# Nanobody substitutions against a Phyllobacterium BrnT family toxin

Target, a BrnT family toxin from Phyllobacterium: MSKFEWDEEKAKRNLRKHGVAFEILDQFEFDTAIEWIDDRYDYGEERIIATAFAGNKLYRLVYTMRGFAPRAISLREANRKEVDEYVRAKKQNMD

Starting binder, a 113-residue nanobody (VHH): QVQLQESGGGLVQPGGSLRLSCAASGTSLRNSLMGWYRQAPGKERELVASIFSGVGKGYAESVEGRFTISRDNVKNTLYLQMNSLKPEDTAMYYCRDIVTKSWGQGTQVTVSS

This is the structural model for those sequences.
């Protein structure tokens, strides 16, 4: 049902660390997400950072494309700086 | 009802380029995991490119660096830019919504030396 794949042990660690279940990705609004590749470090794979809403909250997702499908790596609520960046980016795209 | 209509196929020489289009109706491509498949005569359909987002894309090794998948959310259209075409790329090409498993009707690509 979900478009995303994930490691269940990573999902459990993410829930413990951040209080966010990966299942919320079914509610993610990717059509309004802001995305970029995080290539500042050598991860051995391309990691994609997405800032997007699920429900009333803005989240920061790190994922990768494993073959043909997205695979979630980490997920947390966006911090204040990331919220501000999202708002600025949406205002600029509307201009 | 969901409809996917491919176009842009044709006959091309080796080394040439084609751009395939897939117009969608009855659904939005914005949040879809979409793919291009191909099927050569006597072979199984194979997934050659997928797109999840503007950044999230995947490619088969046989086409990586030569094919580019993209999406125009305003036109609700999926694209496959095929460069440096080889005779081995000859196939019927289909677009598909990978999650809902909807298929288009296909467009023929023939690369003839």
């Amino acid at each position: 049902m979900s478009k995303f794949e994930w490691d269940e042990e990573k999902a459990k660690r993410n829930l413990r660390k951040h209080g966010v279940a990966f299942e919320i990705l079914d509610q993610f609004e990717f059509d309004t997400a802001i995305e970029w590749i995080d290539d500042r470090y050598d991860y051995g794979e391309e990691r994609i950072i997405a800032t997007a809403f699920a429900g009333n909250k803005l989240y920061r997702l790190v994922y990768t494309m494993r073959g043909f499908a997205p695979r979630a790596i980490s997920l947390r609520e966006a911090n204040r700086k990331e919220v501000d960046e999202y708002v600025r980016a949406k205002k600029q795209n509307m201009d | 009802q969901v409809q996917l209509q491919e176009s842009g196929g044709g006959l091309v020489q080796p080394g040439g380029s084609l751009r395939l289009s897939c117009a969608a109706s009855g659904t939005s491509l914005r949040n879809s995991l979409m793919g291009w498949y191909r099927q050569a005569p006597g072979k199984e359909r194979e997934l050659v490119a997928s797109i999840f987002s503007g950044v999230g894309k995947g490619y088969a090794e046989s086409v990586e660096g030569r094919f580019t998948i993209s999406r125009d959310n305003v036109k609700n259209t999926l694209y496959l830019q095929m460069n440096s075409l080889k005779p081995e790329d000859t196939a019927m090409y289909y677009c598909r919504d990978i999650v809902t498993k909807s298929w288009g009707q296909g467009t023929q690509v023939t690369v003839s030396s």

The site combined target strand residues (Glu35, Ile37, Ile48, Tyr63, Met65, Pro70) with loop residues (Lys3, Phe30, Asp31, Phe68). The binder's CDR2 placed Phe52 against a largely hydrophobic patch and hydrogen-bonded to the target through Ser50 and Ser53, while CDR1 met the target's loops. Numbering is sequential along each chain and follows no antibody scheme.

All structures and effects on binding were computed, not measured, and may be mistaken. Each variant was built on and compared with the template, meaning the best design up to that point.

## 1. Position 30

The variant p.Arg30Asn ranked about level with the template, which was kept. This CDR1 residue lay against the target's Asp31 both as arginine and as asparagine, suggesting that a positive charge was not essential here.

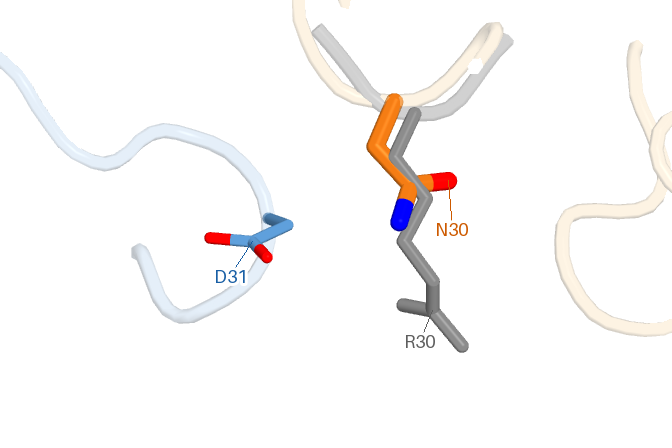
Close-up of p.Arg30Asn beside target Asp31, with the old side chain in gray, the new one in orange and target residues in blue. Only one of the repeated predictions is pictured each time, with dashes for its possible hydrogen bonds; the text goes by what most predictions agree on, which may be fewer bonds.

## 2. Positions 33 and 50

Together, p.Leu33Ser/p.Ser50Val scored far below the template and gave no reliable docked structure. Leu33 in CDR1 had rested on target Pro70, and Ser50 in CDR2 had touched target Phe68 and hydrogen-bonded to its backbone. Serine offers less hydrophobic surface than leucine, and valine lacks a hydroxyl, so either substitution could have been responsible.

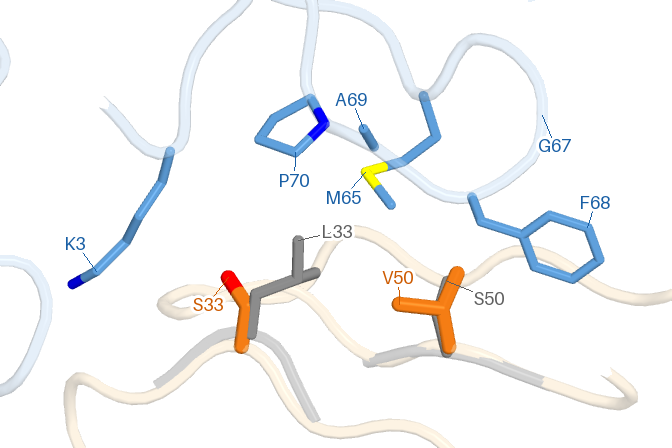
The p.Leu33Ser/p.Ser50Val variant overlaid on the template's pose, near target Phe68, Ala69 and Pro70.

## 3. Positions 52 and 53

With p.Phe52Gln/p.Ser53Tyr, binding was predicted to weaken sharply, and the binder could not be placed with confidence. Phe52 had contacted target Lys3, Phe4, Phe30, Tyr63, Met65 and Pro70, while Ser53 had hydrogen-bonded to target Glu35 and Tyr63. A polar amide may have suited that greasy patch poorly, or tyrosine may have been too bulky for the serine's place.

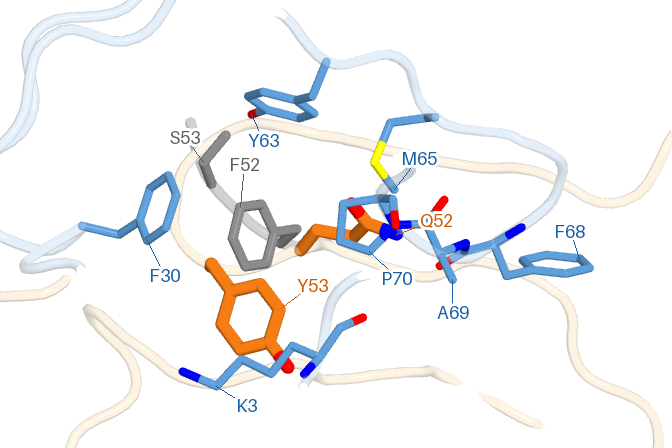
The p.Phe52Gln/p.Ser53Tyr variant overlaid on the template's pose, with target Phe30, Tyr63, Met65 and Pro70.

## 4. Position 54

The substitution p.Gly54Lys ranked better and became the template. Glycine and lysine alike only grazed target Glu35 from this CDR2 position. A positive charge near an acidic residue might help at a distance, but no salt bridge appeared, and the contacts did not explain the gain.

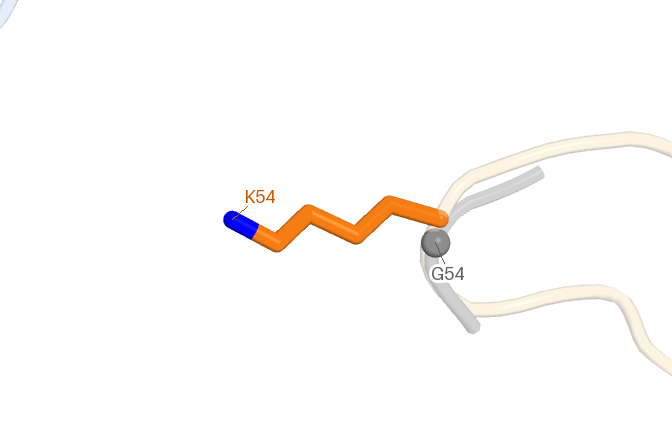
Close-up of p.Gly54Lys, with no target residue near enough to be drawn.

## 5. Positions 31 and 57

The pair p.Asn31Tyr/p.Lys57Asp ranked far worse, leaving no dependable model of the complex. Asn31 in CDR1 had hydrogen-bonded to the backbone of target Phe30 and Asp31, a role that a long aromatic side chain would struggle to copy. Lys57 in CDR2 had only brushed target Met65, but its charge reversal could also have contributed.

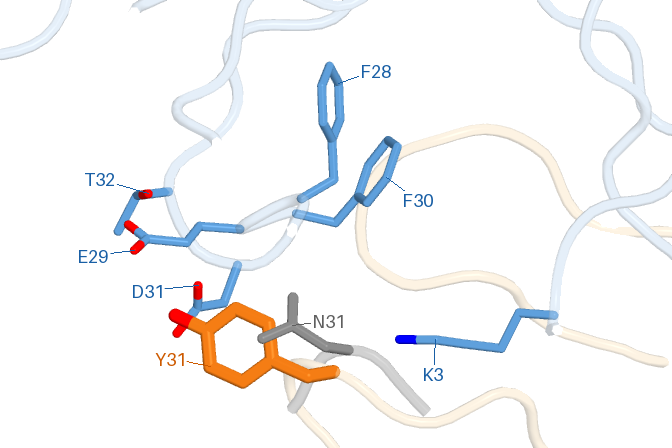
The p.Asn31Tyr substitution overlaid on the template's pose, beside target Lys3 and the stretch from Phe28 to Thr32.

## 6. Position 52

On its own, p.Phe52Leu was predicted to improve binding, and it was carried forward. Leucine kept the contacts with target Phe4, Phe30, Tyr63, Met65 and Pro70, giving up only Lys3. The binder's Leu33 picked up Lys3 and left target Ala69. The patch seemed to accommodate a smaller aliphatic side chain more comfortably than an aromatic ring.

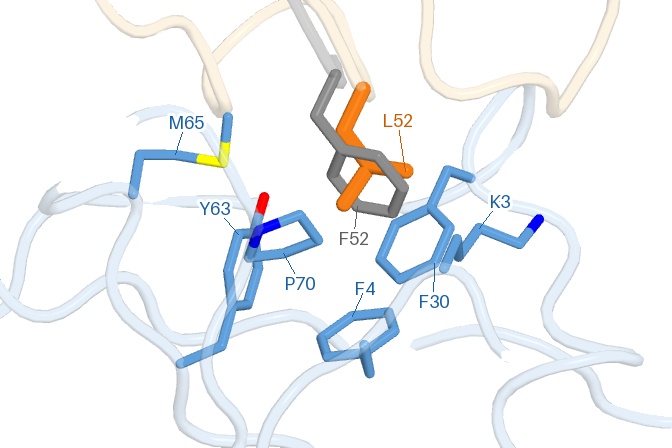
Close-up of p.Phe52Leu among target Lys3, Phe4, Phe30, Tyr63, Met65 and Pro70.

## 7. Positions 52 and 55

The modelled interaction grew stronger with p.Leu52Ile/p.Val55Leu, and both substitutions entered the template. Ile52 touched target Lys3, Phe30, Met65 and Pro70, but no longer Phe4 or Tyr63. Leu55 retained valine's contacts with target Glu35, Ile37 and Ile48, reached Trp36, and added a hydrogen bond from its own backbone to Glu35. The binder's Leu33 also regained target Ala69.

The longer side chain at 55 may have seated CDR2 better against the target's strands, although the gain could not be assigned to either substitution alone.

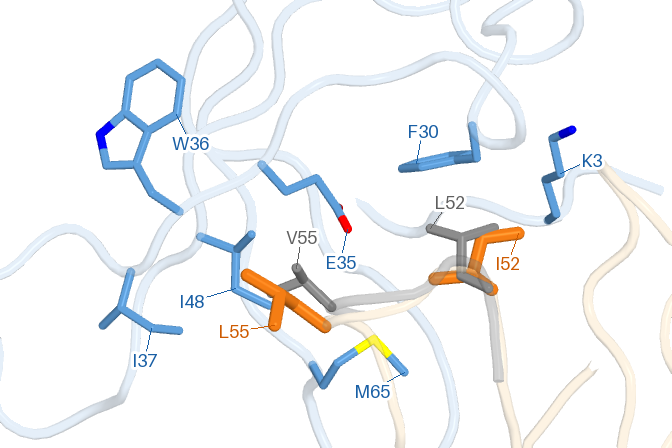
Close-up of p.Leu52Ile/p.Val55Leu with target Phe30, Glu35, Trp36, Ile37, Ile48 and Met65.

## 8. Positions 31 and 59

The variant p.Asn31Tyr/p.Tyr59Phe scored below the template. Tyr31 kept the hydrogen bond from its backbone to target Lys3 and still touched Glu29, but it lost asparagine's bonds to the backbone of target Phe30 and Asp31. The binder's Ile52 also slipped off target Met65. Position 59 in CDR2 made only glancing contact with target Phe68 either way, so position 31 was the likelier, though unproven, cause.

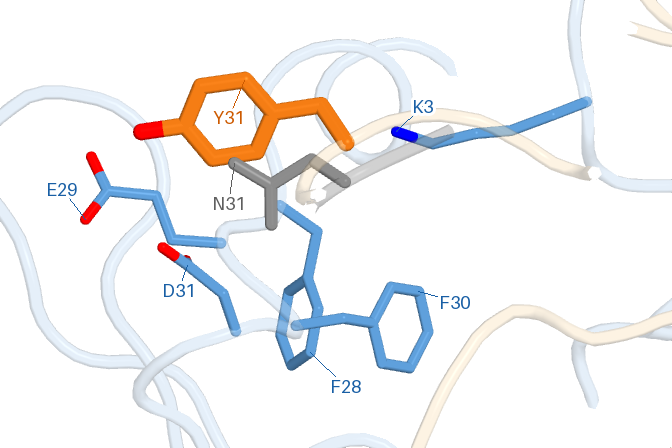
Close-up of p.Asn31Tyr with target Lys3, Phe28, Glu29, Phe30 and Asp31.

## 9. Positions 31 and 53

Combining p.Asn31Arg/p.Ser53Ala was predicted to impair binding. Arg31 kept the backbone bond to target Lys3 but lay against Gln27, abandoning asparagine's bonds to target Phe30 and Asp31. Ala53 still touched target Phe30 but had no hydroxyl to offer Glu35 and Tyr63.

The binder's Arg30 traded its salt bridge with target Asp31, present in the template, for backbone-to-backbone bonds with Phe30 and Asp31. Ile52 exchanged target Met65 for Phe4, and Leu33 lost target Ala69. These rearrangements apparently did not make up for two sets of missing hydrogen bonds.

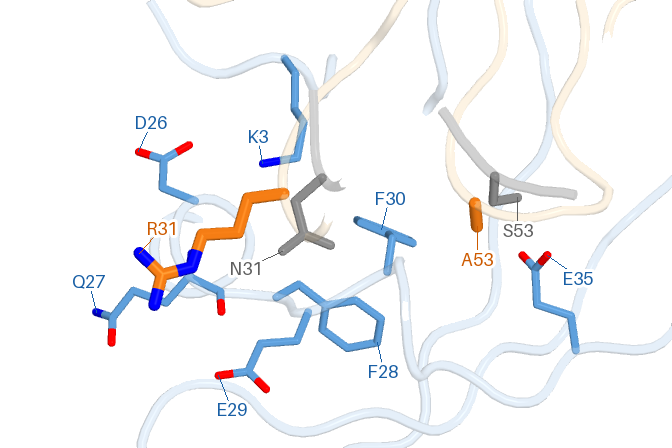
Close-up of p.Asn31Arg/p.Ser53Ala with target Lys3, Gln27, Glu29, Phe30 and Glu35.

## 10. Positions 30 and 53

The double substitution p.Arg30Asp/p.Ser53Asp ranked far below the template. Asp30 replaced the salt bridge to target Asp31 with a close approach of like charges. Asp53 lost both of serine's hydrogen bonds and put another carboxylate beside target Glu35. Ile52 gained contact with target Tyr63, but repulsion at one or both acidic sites probably outweighed it.

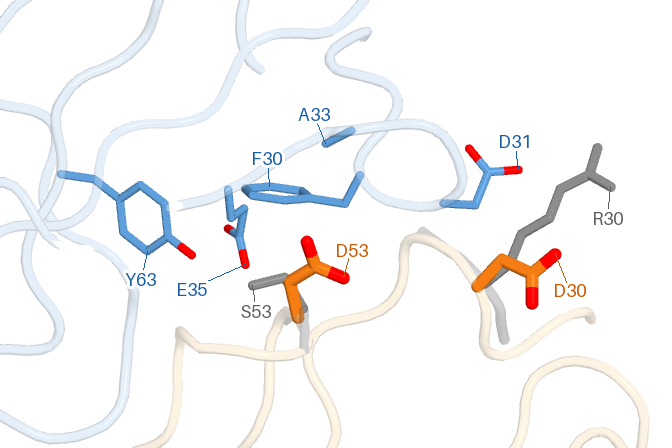
Close-up of p.Arg30Asp/p.Ser53Asp with target Phe30, Asp31, Glu35 and Tyr63.

## 11. Position 52

Restoring the original residue through p.Ile52Phe made the modelled interaction much weaker. The ring added target Phe4 and Tyr63 to isoleucine's contacts, while the neighboring Ser53 lost touch with target Phe30. Reaching more residues evidently did not mean fitting better. As variant 6 had suggested, phenylalanine may have been too bulky for CDR2 to settle closely.

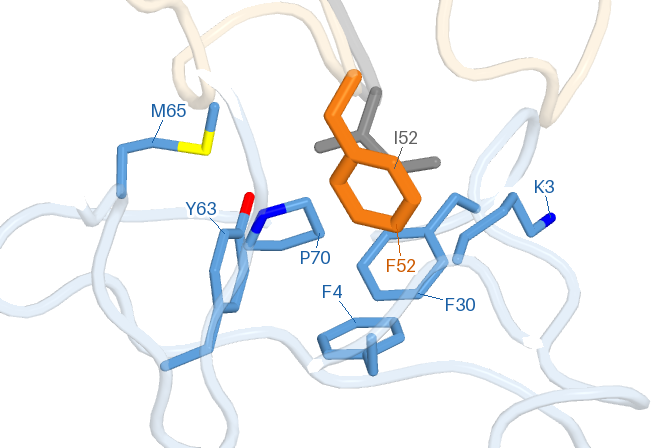
Close-up of p.Ile52Phe among target Lys3, Phe4, Phe30, Tyr63, Met65 and Pro70.

## 12. Positions 33 and 50

For p.Leu33Gln/p.Ser50Tyr, the ranking was far worse and no trustworthy binding pose emerged. Glutamine put a polar group where leucine had covered target Ala69 and Pro70. Tyrosine put a large ring where serine had bonded to the backbone of target Phe68. As in variant 2, the two effects could not be separated.

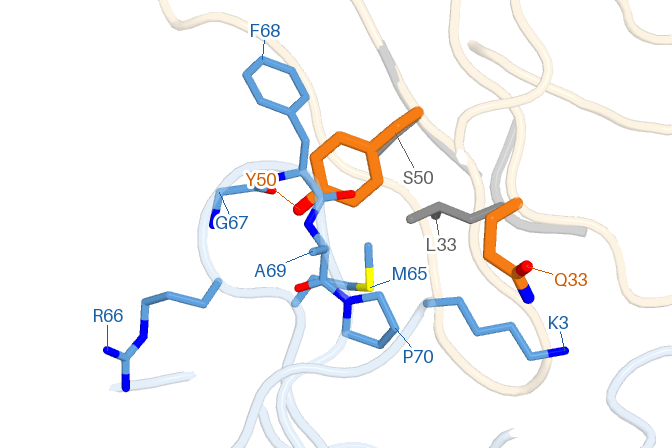
The p.Leu33Gln/p.Ser50Tyr variant overlaid on the template's pose, near target Gly67, Phe68, Ala69 and Pro70.

## 13. Position 56

The substitution p.Gly56Val was predicted to weaken binding. This CDR2 glycine had only skimmed target Glu35, Ile48, Tyr63 and Met65, and valine pressed against the last three. The binder's Asn73 gained a hydrogen bond to target Asp31, but Ser53 lost its bond to Tyr63, Ile52 left Met65, and Asn31 no longer packed against Asp31. The branched side chain seemed to nudge its neighbors out of place.

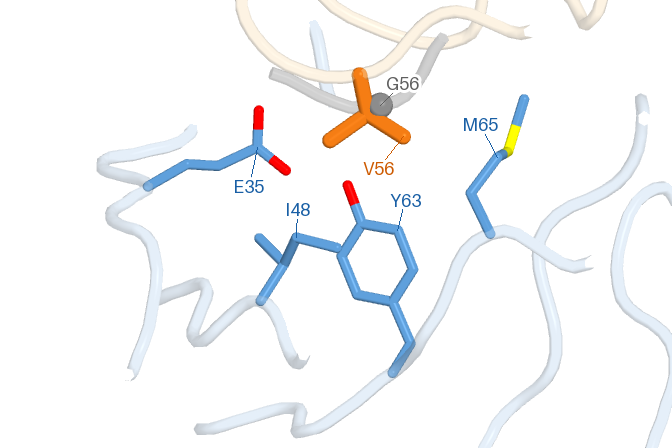
Close-up of p.Gly56Val with target Glu35, Ile48, Tyr63 and Met65.

## 14. Position 56

With p.Gly56Asn, the design scored far below the template, and its placement on the target was uncertain. No new contacts could therefore be trusted. Taken with the valine result, this suggested limited room near target Ile48, Tyr63 and Met65, where a partly buried amide could be especially costly.

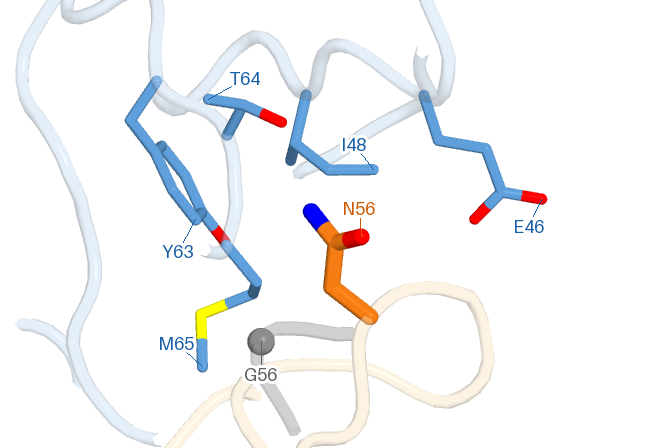
Close-up of p.Gly56Asn with target Glu46, Ile48, Tyr63, Thr64 and Met65.

## 15. Position 31

The single substitution p.Asn31Ile ranked much worse and yielded no convincing complex. Isoleucine's side chain cannot make the hydrogen bonds that asparagine had formed with the backbone of target Phe30 and Asp31. This variant isolated position 31, supporting the inference that losing those bonds had also hurt the tyrosine and arginine variants.

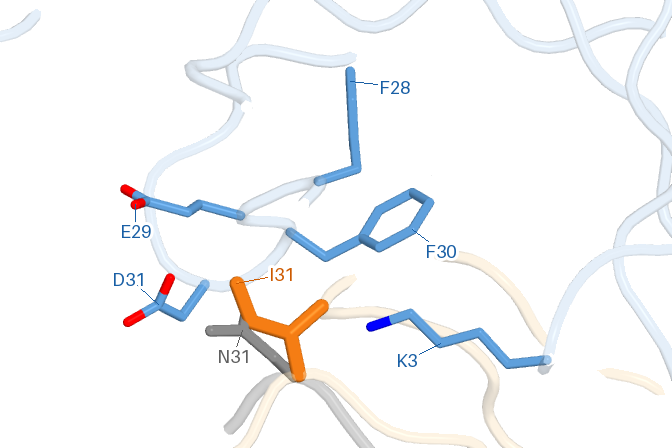
The p.Asn31Ile variant overlaid on the template's pose, with target Lys3, Glu29, Phe30 and Asp31.

## 16. Position 53

Binding was predicted to be greatly impaired by p.Ser53Arg. Arginine touched target Phe30, hydrogen-bonded to Tyr63 and formed a salt bridge with Glu35, but it did so with the binder in a different pose. The long side chain probably could not fit where serine had sat, so a complementary charge was not enough.

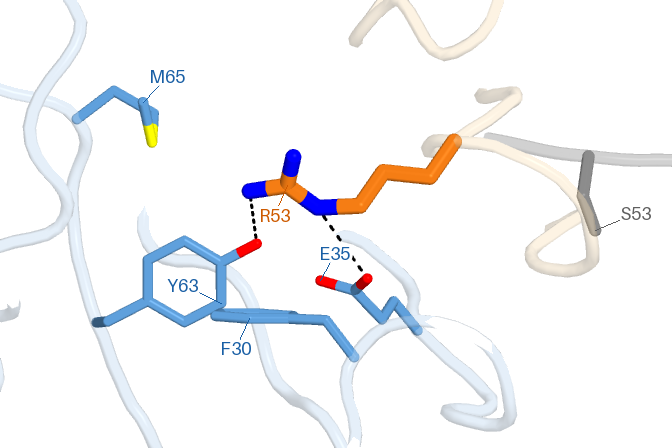
Close-up of p.Ser53Arg with target Phe30, Glu35, Tyr63 and Met65, the template being overlaid on the variant's pose.

## 17. Position 33

The variant p.Leu33Tyr left predicted binding essentially unchanged and was not adopted. Tyrosine stayed on target Pro70, exchanged Ala69 for Lys3, and hydrogen-bonded to the backbone of Phe68. The position apparently had room for a ring that preserved the nonpolar contact with proline, though the extra bond brought no clear benefit.

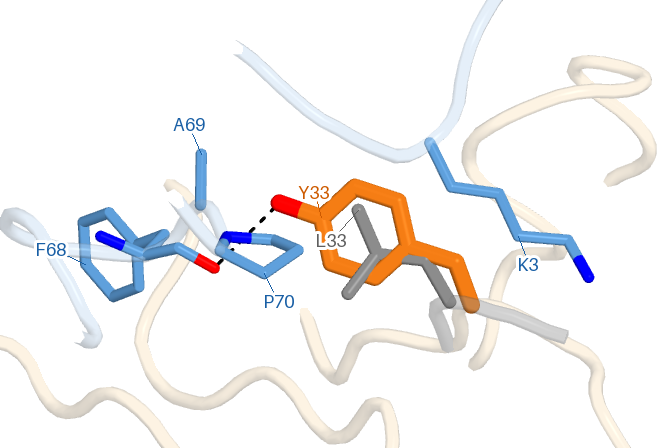
Close-up of p.Leu33Tyr with target Lys3, Phe68, Ala69 and Pro70.

## 18. Positions 30 and 56

The pair p.Arg30Lys/p.Gly56Ser ranked about the same as the template, which was retained. Lys30 touched target Asp31 without arginine's salt bridge. Ser56 lay against target Tyr63 and Met65 and hydrogen-bonded to Tyr63, while Ser53 lost its own bond to that residue and Ile52 left target Lys3 and Met65. Serine may have been small enough to fit, with its new bond offsetting the losses.

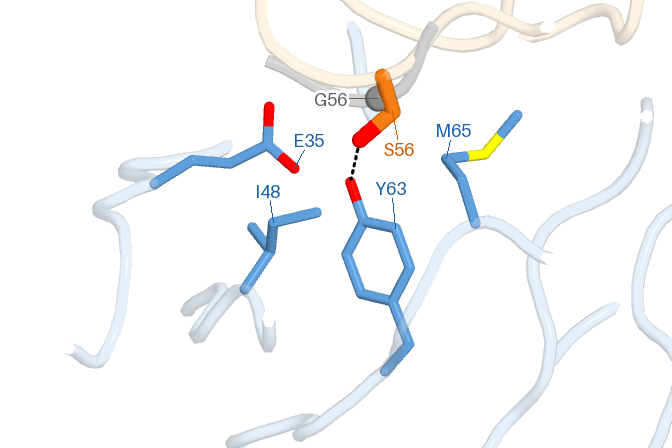
Close-up of p.Gly56Ser with target Glu35, Ile48, Tyr63 and Met65.

## Final design

The best design overall was variant 7, which carried p.Phe52Ile/p.Gly54Lys/p.Val55Leu relative to the start. It ranked far better than the starting nanobody, and its interface was predicted with confidence.

Final sequence: QVQLQESGGGLVQPGGSLRLSCAASGTSLRNSLMGWYRQAPGKERELVASIISKLGKGYAESVEGRFTISRDNVKNTLYLQMNSLKPEDTAMYYCRDIVTKSWGQGTQVTVSS

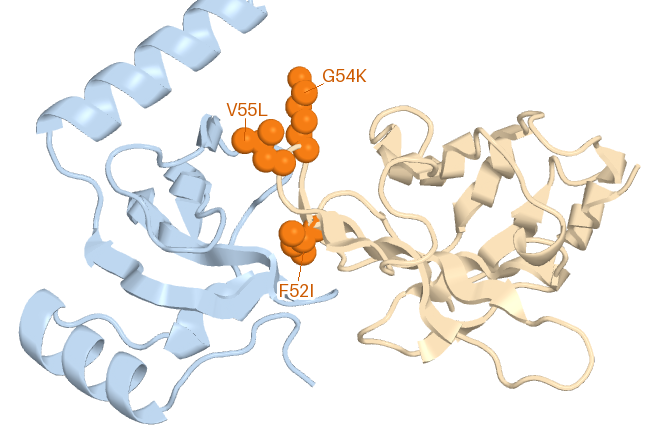
The whole final complex, with the target in pale blue, the binder in pale orange and side chains that differ from the start as orange spheres.

## What the predictions favored

The predictions favored a hydrophobic core in CDR2, with leucine or isoleucine rather than phenylalanine at 52, facing target Phe30, Met65 and Pro70. Leu55, introduced together with Ile52, covered target Trp36, Ile37 and Ile48. Lysine was preferred to glycine at 54 for reasons the contacts left open.

Around this core they favored compact hydrogen-bonding residues: Asn31 for the backbone of target Phe30 and Asp31, and Ser53 for target Glu35 and Tyr63. Ser50, bonded to the backbone of target Phe68, also appeared worth keeping, though it was never changed alone. Position 33 accepted leucine or tyrosine over target Pro70, position 30 tolerated arginine, asparagine or lysine, and position 56 suited glycine or possibly serine.

The changes to avoid, on these predictions, were replacing Asn31, enlarging Ser53, putting valine or asparagine at 56, and facing the target's Asp31 and Glu35 with acidic side chains.